A tryptophan wedged between the two cysteines of a Cys-Pro-Trp-Cys motif was the landmark of this site, on a glutathione S-transferase N-terminal domain-containing protein from Thermoleophilia. The site also took in arginine-rich stretches and a helix bearing acidic and aliphatic side chains. The starting design was a 94-residue helical minibinder. Nothing here was measured: structures and binding effects alike were computational predictions.

Target sequence: MSHPRLFHRWKCPWCAAARQAAGNVEAPVAFVEVPRNRVDRDELEAVSGQRRVPVLVDGDTVVVGSQRIVRHFYATYGDDSFTRSIAELDLEIAALETIERPILDG

Starting binder sequence: DEEEEEEELDEDELMEKMFEAVTELLKAAQDGDEKRMLKQFKRMKRLMKRNPDFSIEEVLELMFFVQRNNPDIPHNTAFAVKIFKRFMSFLANN

In silico complex, binder last:
Amino acid sequence: MSHPRLFHRWKCPWCAAARQAAGNVEAPVAFVEVPRNRVDRDELEAVSGQRRVPVLVDGDTVVVGSQRIVRHFYATYGDDSFTRSIAELDLEIAALETIERPILDG
Amino acid sequence: DEEEEEEELDEDELMEKMFEAVTELLKAAQDGDEKRMLKQFKRMKRLMKRNPDFSIEEVLELMFFVQRNNPDIPHNTAFAVKIFKRFMSFLANN
């Protein structure tokens, strides 16, 4: 299978967090830049069911949102030094999951 | 007043302005400064009104990003959620 693909934009701060995490664990990621406007992101919607970035496609796994993507990189490619970061990310992810509503809009 | 004008914004410009507003919101909240918090709530509402594709959960994601990347703001998930819930209450009442 090819490298994980990170759908991103350079100016997006959430995407910057995902790119930094990939660098921190030296994950071999292919960057796929999406169009500036959400309405033009047809490929992204086809793979993830929504049009926001970042999105990581790693094999059969599709990961949406910067916190989940950073956690994925640290859990999959990192070592024990990332354990505390994963615990903090789990708190953030739990908070985000209590407010997520538009997951069926795609 | 010298508040930001309500112009059409692309997504990159929206993100920059929301980042600034959220940063100032969290600083005001840390200081207990209700007037400064209200100013940023209003600014954020105007930005979101101009850009209906920007979702409310993106505000909380941005708060977490700001906490991780600004040394003047403690990284405290529960605090960010508290301030986020106050913003949601502000939106419901305005």
């Amino acid at each position: 299978m090819s490298h994980p693909r990170l759908f991103h934009r350079w100016k997006c701060p959430w995407c910057a967090a995902a790119r930094q995490a990939a660098g921190n664990v030296e994950a071999p990621v292919a960057f796929v830049e999406v169009p500036r406007n959400r309405v033009d992101r047809d490929e992204l919607e086809a793979v993830s069911g929504q049009r926001r970035v970042p999105v990581l496609v790693d094999g059969d796994t599709v990961v949406v949102g910067s916190q989940r993507i950073v956690r994925h990189f640290y859990a999959t490619y990192g070592d024990d030094s990332f354990t505390r970061s994963i615990a903090e990310l789990d708190l953030e992810i739990a908070a985000l999951e209590t407010i997520e509503r538009p997951i069926l809009d795609g | 007043d010298e508040e930001e004008e309500e112009e059409e914004l692309d997504e990159d410009e929206l993100m920059e302005k929301m980042f600034e507003a959220v940063t100032e919101l969290l600083k005001a909240a840390q200081d207990g400064d209700e007037k400064r918090m209200l100013k940023q709530f209003k600014r954020m509402k105007r930005l979101m009104k101009r850009n209906p594709d920007f979702s409310i959960e993106e505000v909380l994601e941005l708060m977490f990003f700001v906490q991780r990347n600004n040394p003047d703001i403690p990284h405290n998930t529960a605090f960010a959620v508290k301030i986020f819930k106050r913003f949601m209450s502000f939106l419901a009442n305005n």

Each candidate was made from the best binder so far, the template, and every substitution was in the binder.

## Candidate 1: position 15

In helix 1, p.Met15Thr replaced a methionine lying against target Pro13 and Trp14. For this binder, the substitution was predicted to help binding, and it entered the template. Threonine kept both contacts, so a compact, less flexible side chain may have fitted these rings at a lower cost in ordering.

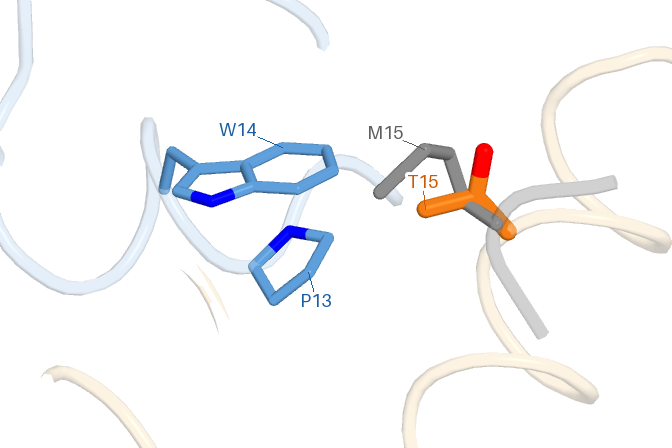
The p.Met15Thr substitution, with the old side chain gray, the new one orange, and target Pro13 and Trp14 blue. The close-ups each come from a single predicted structure, whose polar contacts are dashed; the description keeps to bonds found in a majority of the models.

## Candidate 2: positions 11 and 61

Two acids were shortened by p.Glu11Asp and p.Glu61Asp. The first had paired with target Arg38; the second, in helix 3, had rested on target Trp14 and Leu96. When the pair was introduced, modelled binding was greatly weakened, and the template stood. Binder Asp11 paired with target Arg38 and Arg41, but Asp61 no longer reached target Leu96, suggesting that glutamate's extra methylene supplied useful packing.

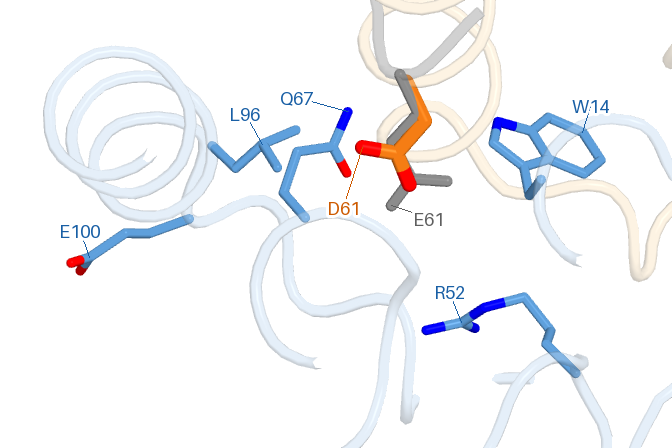
The p.Glu61Asp substitution, with target Trp14, Leu96 and Glu100.

## Candidate 3: positions 11, 16 and 62

This candidate combined p.Glu11Pro, p.Glu16His and p.Leu62Val. On the target, the old residues had respectively paired with Arg38, grazed Lys11, and covered Pro13 and Trp14. Computationally, it bound less favorably than the template and was dropped. The histidine reached target Pro13, but proline gave up the salt bridge and valine kept only target Trp14. Those losses may have outweighed the gains.

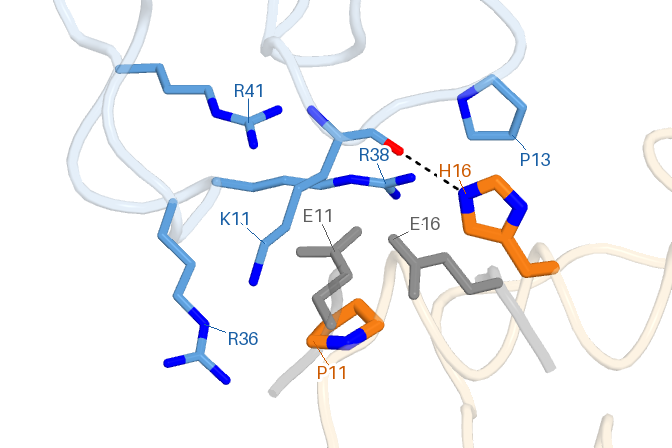
The p.Glu11Pro and p.Glu16His substitutions, with target Lys11, Pro13, Arg36 and Arg38.

## Candidate 4: positions 64 and 69

Here p.Phe64Ala removed a ring seated on target Glu92 and Leu96, and p.Asn69Ala removed an amide that brushed target Gln20. The pair was predicted to hinder binding severely and was not kept. The binder could not be placed reliably, leaving no new contacts to interpret. Losing the ring seemed the likelier cause.

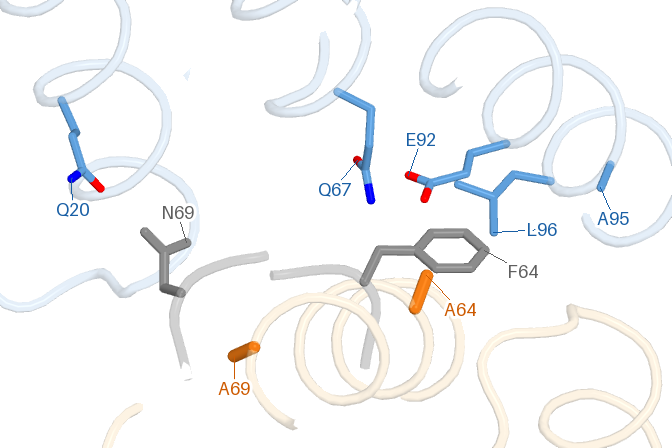
The p.Phe64Ala and p.Asn69Ala substitutions, with target Gln20, Glu92 and Leu96.

## Candidate 5: positions 56, 60 and 65

Helix 3 received p.Ile56Val, p.Leu60Val and p.Phe65Tyr. The isoleucine had lacked a steady partner, the leucine had touched target Ala95 and Leu96, and the phenylalanine target Pro13 and Ala17. With all three introduced, predicted binding was essentially unchanged, and the template stayed. Binder Val60 met target Leu96 and Ile99, and tyrosine preserved the ring's contacts, apparently an even exchange overall.

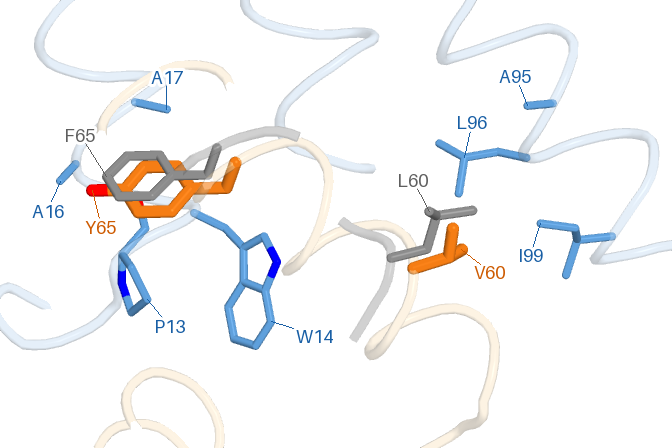
The p.Phe65Tyr and p.Leu60Val substitutions, with target Pro13, Ala17, Leu96 and Ile99.

## Candidate 6: positions 57 and 65

Next, p.Glu57Gln neutralized an acid lying against target Glu100, while p.Phe65Tyr again altered the ring on target Pro13 and Ala17. Computationally, this binder compared favorably with the template, and both substitutions were carried forward. Glutamine contacted target Ile99 and Glu100, and tyrosine kept the ring's partners. Relief of charge repulsion was a plausible reason, though neither change was tried alone.

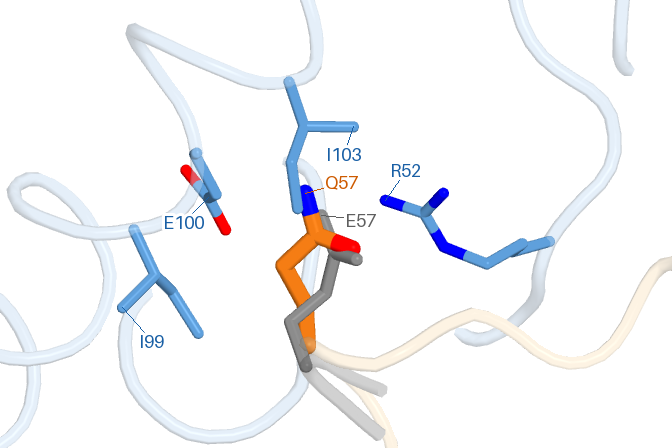
The p.Glu57Gln substitution, with target Ile99 and Glu100.

## Candidate 7: positions 83, 84 and 88

Helix 4 received p.Ile83Val, p.Phe84Ala and p.Met88His. Of the old residues, only the phenylalanine had a steady contact, with target Ile99. The set was predicted to help binding and joined the template. Histidine lay against target Glu100 and hydrogen-bonded to its backbone. Alanine scarcely reached target Ile99, but binder Ile56 now did. The new bond and the repacking could both have contributed.

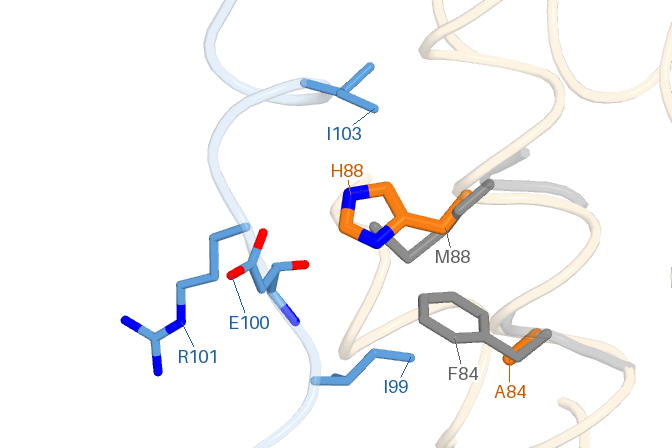
The p.Met88His and p.Phe84Ala substitutions, with target Ile99 and Glu100.

## Candidate 8: positions 12 and 57

Two rings arrived with p.Asp12Tyr and p.Gln57Phe. The aspartate had paired with target Arg9; the glutamine had touched target Leu96 and hydrogen-bonded to the backbone of target Ile99. Once they were introduced, modelled binding weakened sharply, and both were discarded. The binder shifted, with tyrosine on target Lys11 and phenylalanine on target Ile99, Glu100 and Ile103. Aromatic packing apparently could not replace the polar interactions.

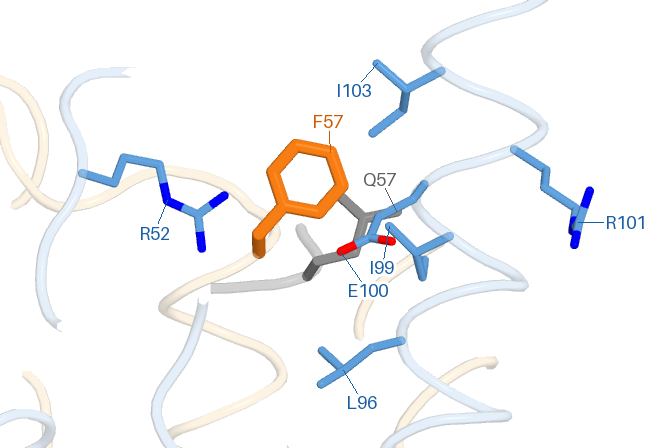
The p.Gln57Phe substitution, with target Leu96, Ile99, Glu100 and Ile103.

## Candidate 9: position 64

On its own, p.Phe64Gln replaced the ring spanning target Gln67, Glu92 and Leu96. Computationally, this binder bound far less favorably than the template, which was retained. The new amide hydrogen-bonded to target Gln67 and still touched target Glu92, but lost target Leu96. A broad nonpolar face probably mattered more here than a hydrogen bond.

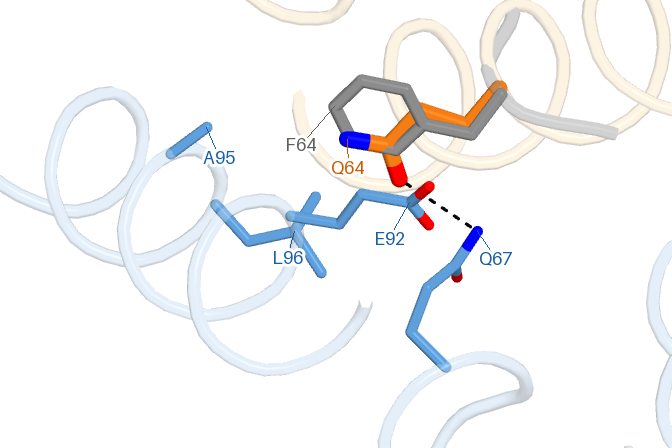
The p.Phe64Gln substitution, with target Gln67, Glu92 and Leu96.

## Candidate 10: positions 57, 60 and 89

This candidate carried p.Gln57Thr, p.Leu60Val and p.Ser89Ala. The glutamine had bonded to target Ile99's backbone, the leucine had covered target Ala95, Leu96 and Ile99, and the serine had no regular partner. The combination was predicted to hinder binding and was set aside. Threonine bonded to target Glu100 instead, and valine missed target Ala95. Since p.Leu60Val had appeared in a neutral combination, suspicion fell somewhat more on position 57.

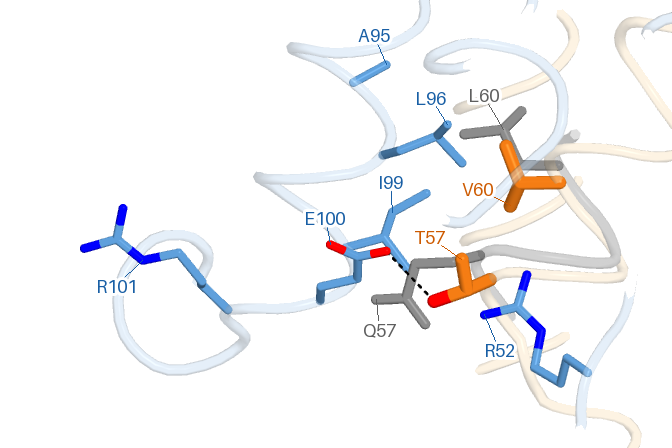
The p.Gln57Thr and p.Leu60Val substitutions, with target Ala95, Ile99 and Glu100.

## Candidate 11: positions 61 and 85

Here p.Glu61Asn changed the acid on target Trp14 and Leu96, and p.Lys85Gln a lysine grazing target Ile99. When both were introduced, predicted binding was much weaker, so neither was kept. Asparagine retained both partners and added hydrogen bonds to target Ser66 and Gln67, while the glutamine stayed peripheral. Binder Glu58 lost its packing against target Trp14, but the contacts did not readily explain so large a drop.

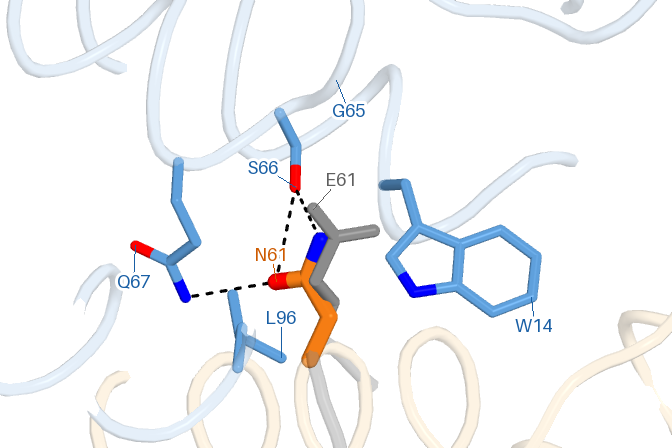
The p.Glu61Asn substitution, with target Trp14, Ser66, Gln67 and Leu96.

## Candidate 12: positions 61 and 64

With p.Glu61Lys the charge beside target Trp14 and Leu96 was reversed, and p.Phe64Tyr added a hydroxyl to the ring on target Gln67, Glu92 and Leu96. Computationally, the result compared very unfavorably with the template and was dropped. Lysine kept its predecessor's partners, while tyrosine lost target Gln67. Either the charge or the hydroxyl may have been poorly accommodated.

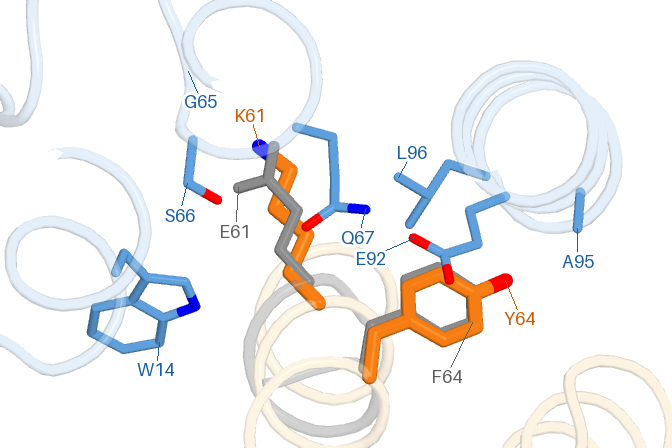
The p.Glu61Lys and p.Phe64Tyr substitutions, with target Trp14, Gln67, Glu92 and Leu96.

## Candidate 13: positions 62, 85 and 88

Bulk was added by p.Leu62Trp, p.Lys85Phe and p.His88Tyr. On the target, the leucine had covered Pro13 and Trp14, the lysine had skimmed Ile99, and the histidine had bonded to Glu100's backbone. The trio was predicted to hinder binding greatly, leaving the template in place. Both new helix 4 rings settled on target Ile99, without the backbone bond. Tryptophan kept leucine's partners, but binder Thr15 and Phe54 lost target Trp14, perhaps through crowding.

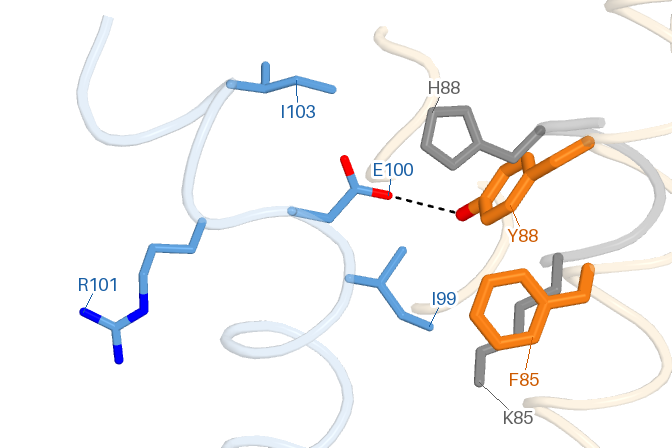
The p.His88Tyr and p.Lys85Phe substitutions, with target Ile99 and Glu100.

## Candidate 14: position 67

The binder's own Gln67, which had no lasting target contact, became charged through p.Gln67Lys. On its introduction, modelled binding was weakened, and it was not retained. Lysine formed salt bridges with target Glu88 and Glu92, but hydrogen bonds from binder His75 to target Glu92 and from binder Asn69 to target Gln20 disappeared. It may have disrupted an already satisfied polar network.

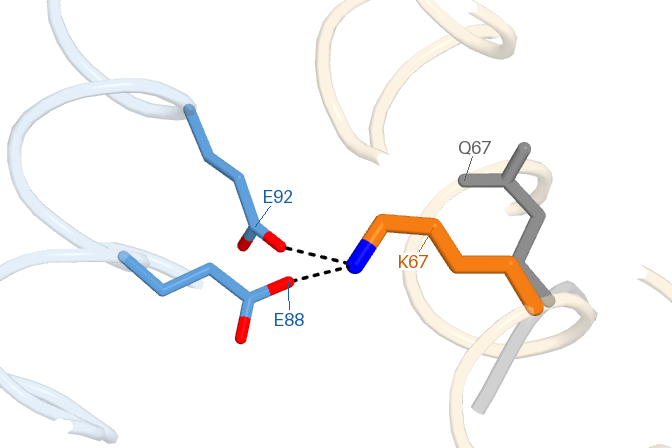
The binder's p.Gln67Lys substitution, with target Glu88 and Glu92.

## Candidate 15: positions 57 and 65

Acids were installed by p.Gln57Asp, at the residue bonded to target Ile99's backbone, and p.Tyr65Glu, at the ring over target Pro13, Ala16 and Ala17. Computationally, this binder bound less well than the template and was discarded. Aspartate paired with target Arg52 but sat near target Glu100, while the new glutamate left the nonpolar patch to bond with target Gln67. Renewed repulsion and lost packing were both plausible costs.

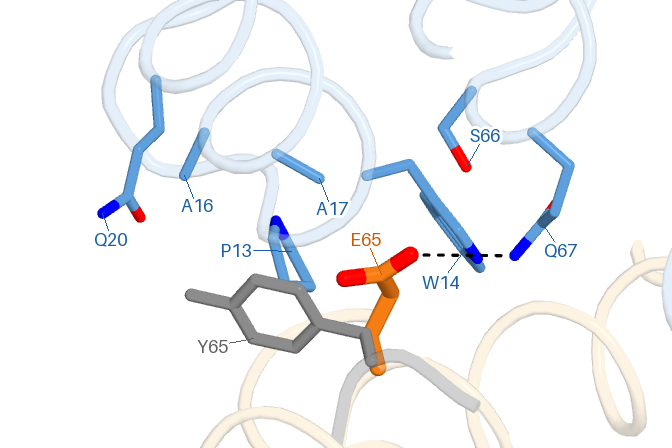
The p.Tyr65Glu substitution, with target Pro13, Ala16, Ala17 and Gln67.

## Candidate 16: positions 12, 15 and 19

Helix 1 received p.Asp12Glu, p.Thr15Leu and p.Phe19Met. On the target, the aspartate had engaged Arg9 and Lys11, the threonine Pro13 and Trp14, and the phenylalanine Pro13. The set was predicted to hinder binding and was not adopted. Each new residue kept those partners, yet binder Glu58, Leu62 and Phe64 lost contacts. Longer side chains at positions 12 and 15 may have nudged helix 3.

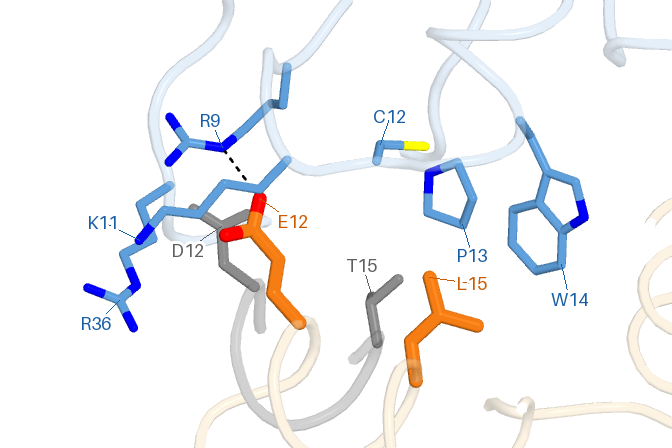
The p.Asp12Glu and p.Thr15Leu substitutions, with target Arg9, Lys11, Pro13 and Trp14.

## Candidate 17: position 60

The lone substitution p.Leu60Ala trimmed the leucine on target Ala95, Leu96 and Ile99. When it was introduced, predicted binding weakened, and the template stood. Alanine only grazed target Leu96 and Ile99, and was probably too short to cover this hydrophobic surface.

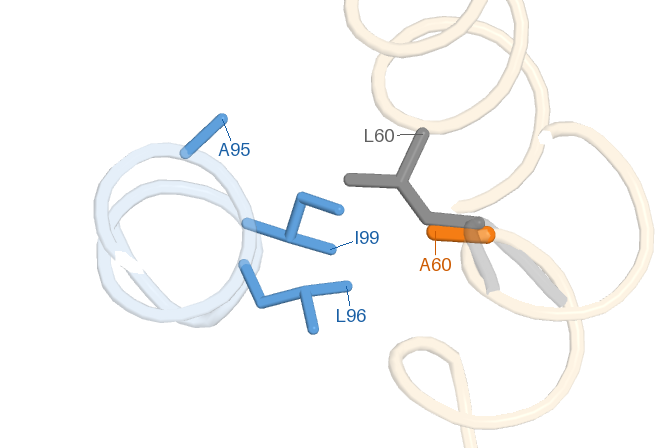
The p.Leu60Ala substitution, with target Ala95, Leu96 and Ile99.

## The resulting binder

Candidate 7 was the best overall, with predicted binding far better than the start and a confidently modelled interface. It carried p.Met15Thr, p.Glu57Gln, p.Phe65Tyr, p.Ile83Val, p.Phe84Ala and p.Met88His.

Final binder sequence: DEEEEEEELDEDELTEKMFEAVTELLKAAQDGDEKRMLKQFKRMKRLMKRNPDFSIQEVLELMFYVQRNNPDIPHNTAFAVKVAKRFHSFLANN

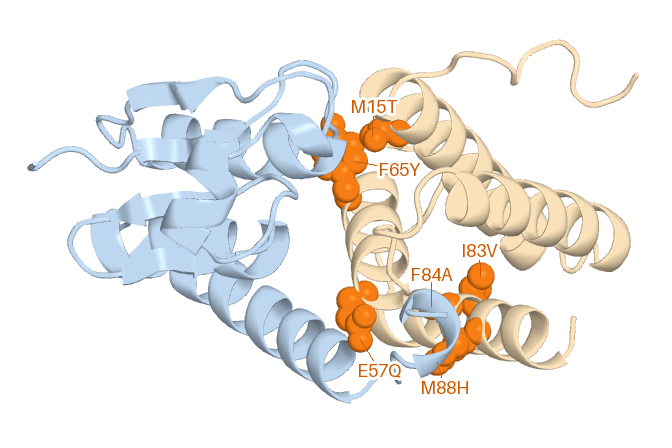
The final complex, with the target pale blue, the binder pale orange, and side chains differing from the start as orange spheres.

The predictions favored an interface carried by binder helix 3, bridging target Trp14 and the surface around target Leu96. Single substitutions supported a nonpolar ring at binder position 64, a substantial aliphatic residue at 60, and compact threonine at 15. Combined substitutions pointed, less certainly, to glutamate at 61, leucine at 62, an aromatic at 65, and glutamine at 57 and histidine at 88 for bonding to the target's backbone. Around this core, the favored binder set acids at 10, 11, 12, 53 and 58 against target arginines, and its Arg68 against target Glu88 and Glu92.

The predictions disfavored designs with an acid beside target Glu100, extra bulk around target Pro13 and Trp14, or lysine at binder position 67. New hydrogen bonds and salt bridges did not rescue candidates that gave up the ring at binder position 64 or 65.